The starting design was a helical minibinder of 77 residues, set against an MqsA family antitoxin from a type II toxin-antitoxin system of Rhodobacterales.

Target: MTRSQERAANATCTCAICGHEGAKITMVDHEFDFKNGNKMHVLSASVPVVECDQCEEAYFAEGAEEIKHEAVCDFLGRLTPRAIVELRGKLNMSQAQLAKHTGIGIASIKRWEAGLVIQNAALDKQLRALEPRTEANPQRVWNPTFRTTISASAHERARNFSLRPNSNRQLEAA

Starting design: GPSMRELMRELGLTPEAFARYGVSADSVHLFMERVMREQRNAPEAAVRERIERYAARRGLPPEMAAAMFEAFLRLRQ

In silico complex, binder last:
Amino acid sequence: MTRSQERAANATCTCAICGHEGAKITMVDHEFDFKNGNKMHVLSASVPVVECDQCEEAYFAEGAEEIKHEAVCDFLGRLTPRAIVELRGKLNMSQAQLAKHTGIGIASIKRWEAGLVIQNAALDKQLRALEPRTEANPQRVWNPTFRTTISASAHERARNFSLRPNSNRQLEAA
Amino acid sequence: GPSMRELMRELGLTPEAFARYGVSADSVHLFMERVMREQRNAPEAAVRERIERYAARRGLPPEMAAAMFEAFLRLRQ
């Protein structure tokens, strides 16, 4: 967890929706879709969420998108943005120096470290080959939960599903 | 068993459907996960009222509120 993620957990804040100053930041297990080519995956990660008791809104807190990006990196077996920054630091290189050393465009390195796009497998392997020989790459302690849903037709059925008549009758009666 | 996200999708509560009303599907999903966490065993009328209040505040039509409530009922099982 980053410093931002640690601070977001177990904290209060001002609700961005209604201005209530006692909104709570809670770590919740959140499921989200990740499309990899023609396959749809459902991933789960523990992310910080703002929950307001006054207006009942919920929205992602600072650090949530970073955690989701890292979960996708882990699912694909790719270096996370932090891991790339750390690697570059071990090599004592700026982004420009890493780009020059590898032949990789600096814009790509910037996008990877910002969590805007994940490097392909070949480029990821190239980066990993630069890792200084270390005593160990300590096993990272995190527990992202992965659940793979392989069904484009199930996704399409859900997208086009109409409300059943019984549900509509309840709405009309109300 | 199915997740809240899967049940909502089956009931037509897709990102595209919410986008028509300027509403993020992620926001609604976070709200529904909160309702399940806090009110799994609460009286159905109270849950329905909370969902209808949320939907009205967000400008979602009553049929979407009904589908959200149906997803809650199915997942609670």

Every structure and every effect on binding described here was computed, not measured.

The binder lay against a largely acidic surface of strands and loops. From helix 3, D26, H29 and L30 rested on a patch that included target H30, V49, A58 and F60, while R34 and R37 formed salt bridges with target D53 and E51. From helix 1, R5 and R9 paired with target D33. From helix 4, R50, R53, R57 and R58 lined the target stretch from C55 to E57.

## Variant 1: F31->E and R58->Y

The variant with F31->E and R58->Y was predicted to lose much of the affinity of the starting design, the first baseline. F31, in helix 3, had only grazed target E56 and A58, and R58 had paired with target E57. The variant could not be placed reliably on the target. A glutamate near target E56 may have been repelled, or may have disturbed the binder's fold, but the two changes could not be judged separately.

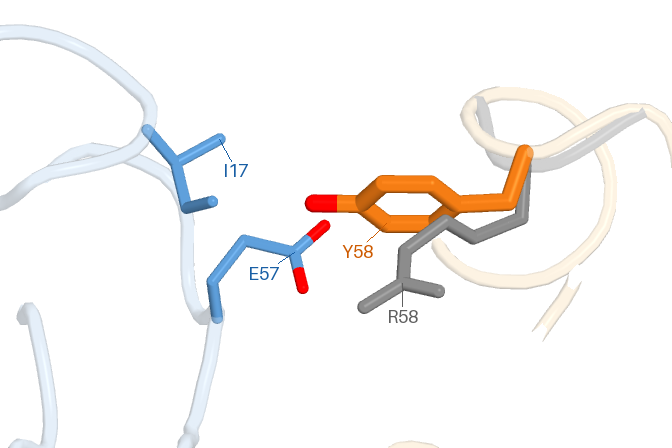
R58->Y, superposed on the earlier pose near target I17 and E57, with the old side chain gray, the new one orange and target residues blue. Only one of the repeated predictions is pictured each time, with dashes for its possible hydrogen bonds; the text goes by what most predictions agree on, which may be fewer bonds.

## Variant 2: E10->K and E63->Q

Together, E10->K and E63->Q left predicted binding about where it was. Position 10 in helix 1 and position 63 in helix 5 had no lasting contact with the target, before or after. The pose shifted, but extra positive charge away from the interface apparently offered little, and neither change was kept.

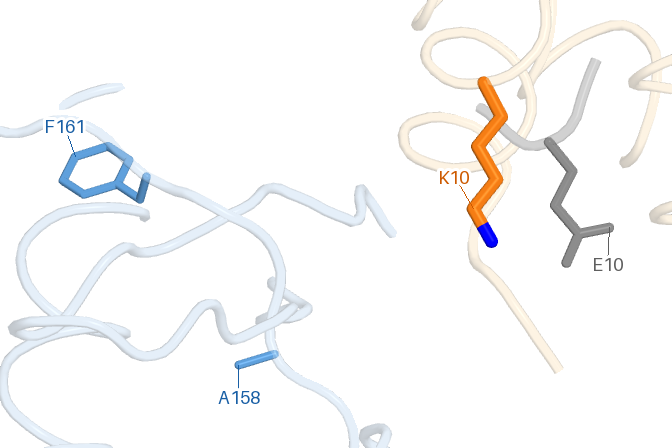
E10->K, shown with target A158 and F161.

## Variant 3: E10->Q

Versus the baseline, the E10->Q variant was expected to be an equally good binder. Like glutamate and lysine, glutamine found no steady partner here, although binder R5 settled against target D33 as the pose moved. Position 10 seemed indifferent to charge, and the starting design remained the baseline.

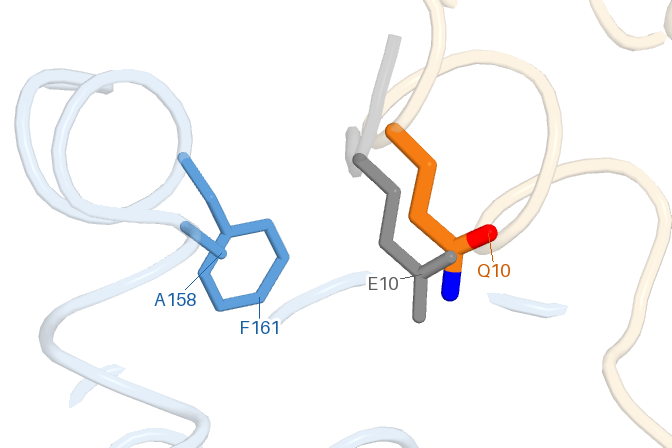
E10->Q, shown with target A158 and F161.

## Variant 4: H29->Q and F69->L

The variant with H29->Q and F69->L was predicted to gain affinity. Q29 still rested on target H30, as the histidine had, and added a hydrogen bond to the backbone of target E31. Binder R5 also leaned onto target D33. Position 69, in helix 5, made no steady contact in either form. A flexible amide suits the exposed backbone of a strand, so Q29 offered a plausible explanation, though it was never tested alone. Both changes entered the baseline.

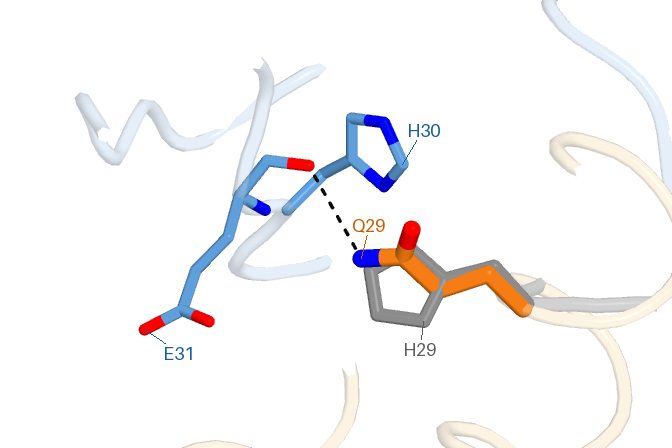
H29->Q beside target H30 and E31, with the old binder superposed on the new pose.

## Variant 5: R5->E and R58->E

R5->E with R58->E severely impaired modelled binding. R5 had lain against target F32 and formed a salt bridge with target D33, while R58 had paired with target E57. No dependable pose remained. Both changes put an acid where an arginine had faced an acid, so repulsion was a likely cause, and both were dropped.

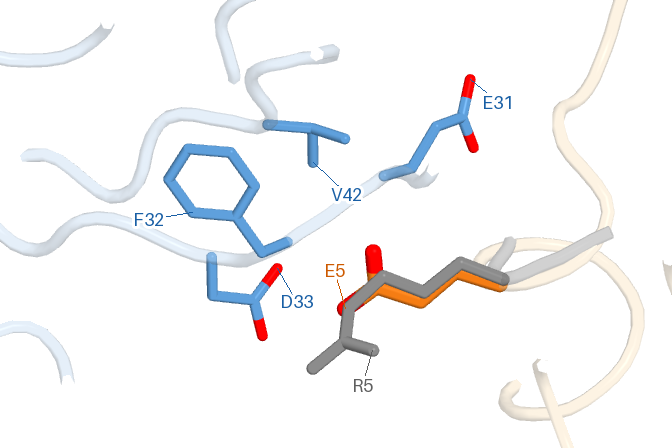
R5->E, superposed on the earlier pose near target E31, F32, D33 and V42.

## Variant 6: L30->F and R34->G

Versus the baseline, the variant with L30->F and R34->G was computed to be a far weaker binder. L30 had nestled among target H30, V49, A58, Y59 and F60. R34 had bridged target E51 and D53 and hydrogen-bonded to the backbone of target C52. The variant had no well-defined position and was set aside. The ring may have been too bulky, while glycine gave up the arginine's interactions and tends to loosen helices.

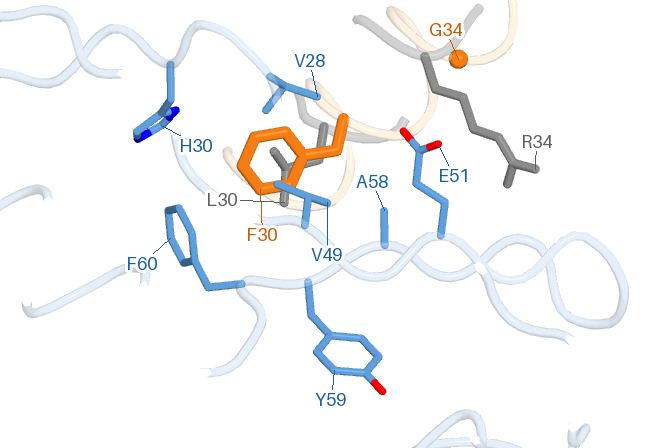
L30->F and R34->G, with target residues including H30, V49, E51 and F60.

## Variant 7: R58->V

The R58->V variant was predicted to keep the affinity of the baseline, and it was not adopted. In a shifted pose, valine only brushed target E57, and the salt bridge was gone. That bridge therefore seemed dispensable, which suggested that its loss alone did not explain variants 1 and 5.

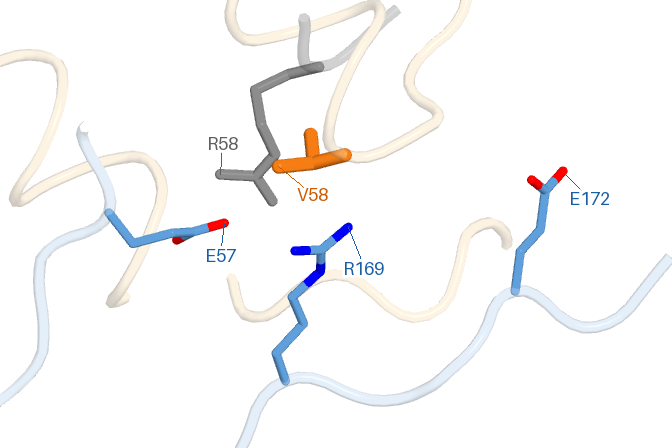
R58->V, shown with target E57, R169 and E172.

## Variant 8: L30->K

L30->K greatly impaired predicted binding and was discarded. Leucine had covered the mostly nonpolar patch around target V49, A58 and F60, whereas with lysine no trustworthy pose emerged. Burying a charge costs it its surrounding water, which probably made lysine a poor match for this patch despite the acids elsewhere on the target.

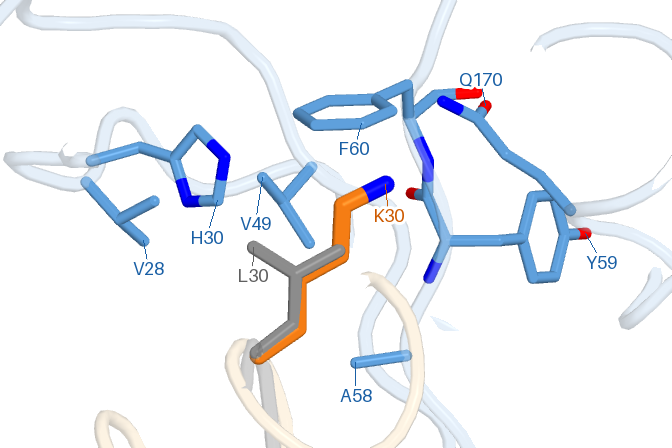
L30->K, superposed on the earlier pose among target residues including V49, A58, Y59 and F60.

## Variant 9: R34->Y and R57->W

Versus the baseline, the variant with R34->Y and R57->W was expected to be the weaker binder. Y34 still touched target E51 but lacked the salt bridges to target E51 and D53 and the bond to the C52 backbone. W57 lay against target E57, giving up the arginine's hold on target C55. Neutral rings probably matched this acidic region less well, although the share of each change was unknown. The baseline stood.

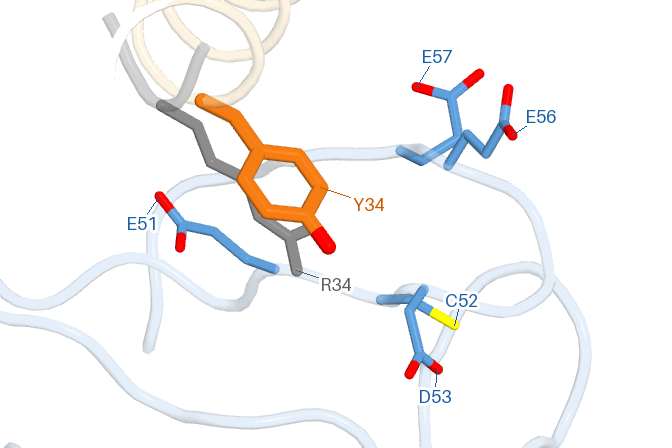
R34->Y, shown with target E51, C52, D53, E56 and E57.

## Variant 10: S24->T

The S24->T variant was predicted to retain the baseline's affinity. Neither small hydroxyl side chain engaged the target steadily from this loop. The pose shifted and binder R57 gained a salt bridge with target E57, without evident benefit, so the serine stayed.

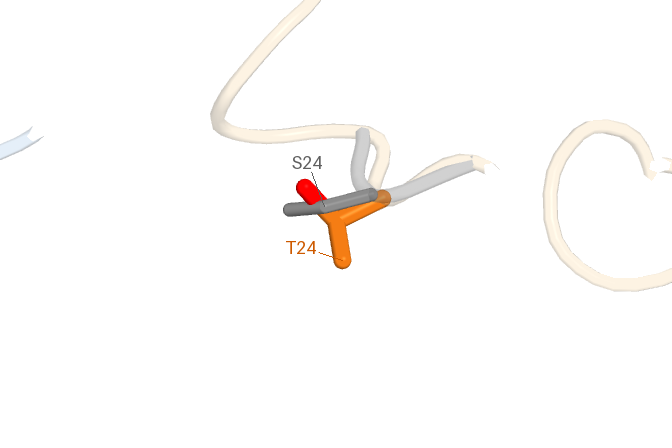
S24->T, with the old binder superposed on the new pose and no target residue near enough to draw.

## Variant 11: E33->D

E33->D made little difference to computed binding and was not retained. E33, in helix 3, had hydrogen-bonded to target H30, and the shorter aspartate found no regular partner. As the binder moved, its D26 gained a salt bridge with target K68 and its R50 lost one with target E56. These and other exchanges may have cancelled out.

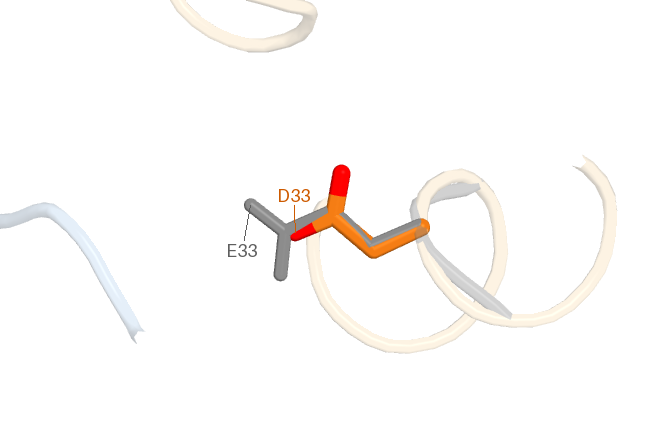
E33->D, with the old binder superposed on the new pose and no target residue in drawing range.

## Variant 12: R53->Y

Versus the baseline, the R53->Y variant was modelled as an equally good binder. The salt bridge to target E56 disappeared, and tyrosine made no lasting contact. Binder R50 also served that acid, and binder R58 gained a hydrogen bond to the backbone of target C55, so neighbours may have compensated. The baseline was unchanged.

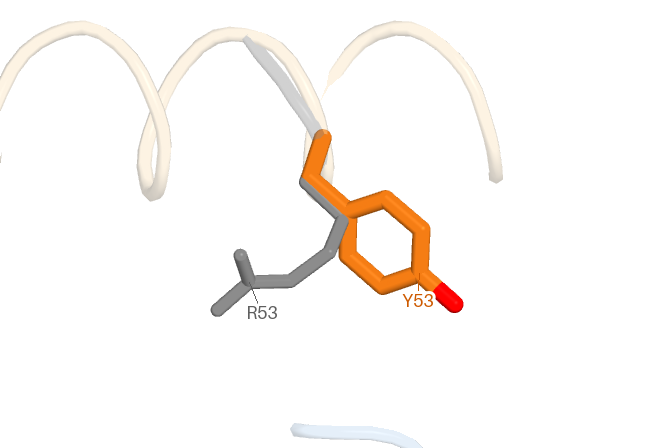
R53->Y, with the old binder superposed on the new pose and no target residue close enough to show.

## Variant 13: R57->F

The R57->F variant was expected to keep about the same affinity. Phenylalanine could not make the arginine's hydrogen bond to the backbone of target C55, but it lay against target C55 and I17. Binder S27 also gained a hydrogen bond to target E57. The new contacts seemed a roughly even trade, and the change was not carried forward.

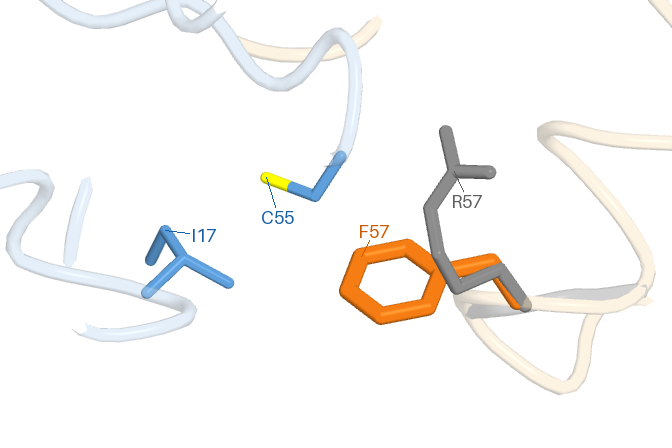
R57->F beside target I17 and C55, with the old binder superposed on the new pose.

## Variant 14: L30->V

L30->V improved predicted binding. Valine kept the leucine's contacts with target V49 and F60 and let go of target H30, A58 and Y59. In the shifted pose, binder D26 formed a salt bridge with target K68, R34 reached target E56 and R5 reached target V42, while Q29 came off target H30. A smaller side chain that was still nonpolar may have let helix 3 seat better. This variant became the baseline.

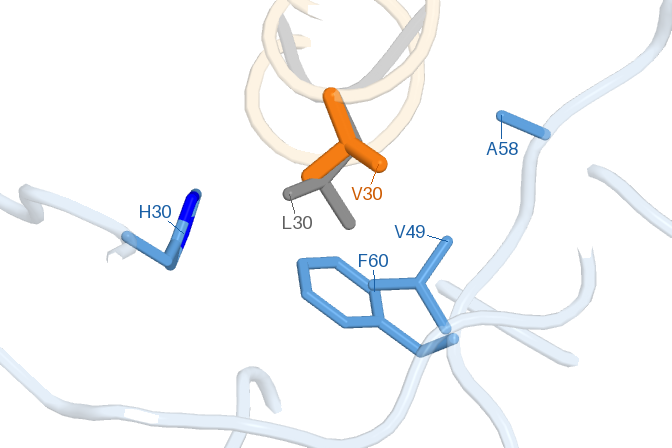
L30->V among target H30, V49, A58 and F60, with the old binder superposed on the new pose.

## Variant 15: R34->E

Versus the new baseline, the R34->E variant was predicted to be a much weaker binder. R34 had formed a salt bridge with target D53 and hydrogen bonds to the backbone of target C52 and E57. Glutamate still touched target E51 and A58, but lost those bonds and brought its negative charge close to E51. In line with variants 6 and 9, the site appeared to need a long, positive hydrogen-bond donor. The arginine stayed.

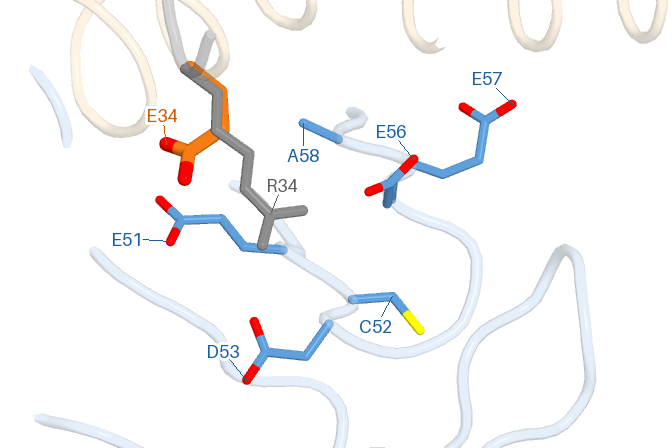
R34->E, with target residues including E51, C52, D53 and E57.

## Variant 16: R5->F and Q29->Y

The variant with R5->F and Q29->Y was computed to lose a great deal of affinity. F5 lay on target F32, D33 and V42 but could not replace the arginine's salt bridges with target E31 and D33. Y29 merely skimmed target H30, and the glutamine's bond to the target E31 backbone vanished. Losing these polar links to one strand probably outweighed the new packing, though neither change could be blamed alone. Neither was kept.

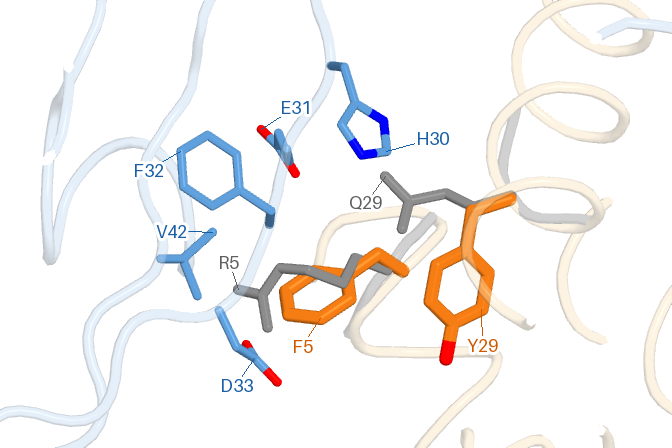
R5->F and Q29->Y near target H30, E31, F32, D33 and V42, with the old binder superposed on the new pose.

## Variant 17: D26->E

D26->E did not appreciably move modelled binding. Glutamate preserved the contacts with target H30 and F60 and the salt bridge with target K68, and it added a hydrogen bond to H30. Either acid seemed to serve, and the baseline kept its aspartate.

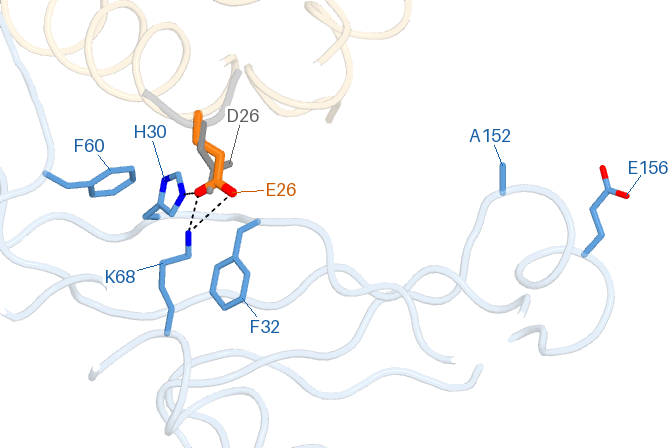
D26->E, with target residues including H30, F32, F60 and K68.

## The resulting design

The best design was variant 14, which carried H29->Q, L30->V and F69->L. It was predicted to bind far better than the start, with a confidently modelled interface.

Final design: GPSMRELMRELGLTPEAFARYGVSADSVQVFMERVMREQRNAPEAAVRERIERYAARRGLPPEMAAAMLEAFLRLRQ

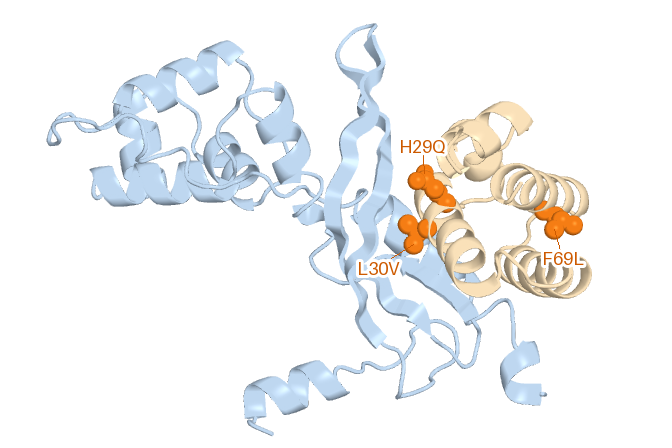
The final complex, with the target pale blue, the binder pale orange and the side chains that differ from the start as orange spheres.

The predictions favored a binder anchored through helix 3. Position 34 did best as arginine, facing target E51, D53 and the nearby backbone. Position 30 did best with a compact nonpolar side chain on target V49 and F60, valine ahead of leucine. Around these, the favored design had an acid at 26 for target K68, glutamine at 29 for the target E31 backbone and arginine at 5 for target E31 and D33, although the evidence for positions 5 and 29 came only from paired changes.

Binder R9, R37 and R50 also met target acids but were never varied, whereas R53, R57 and R58 each tolerated an uncharged replacement. The predictions argued against lysine at 30 and an acid at 34. From paired changes, they also cautioned against acids facing the target's other acids, and against trading the polar bonds at 5, 29 and 34 for aromatic bulk.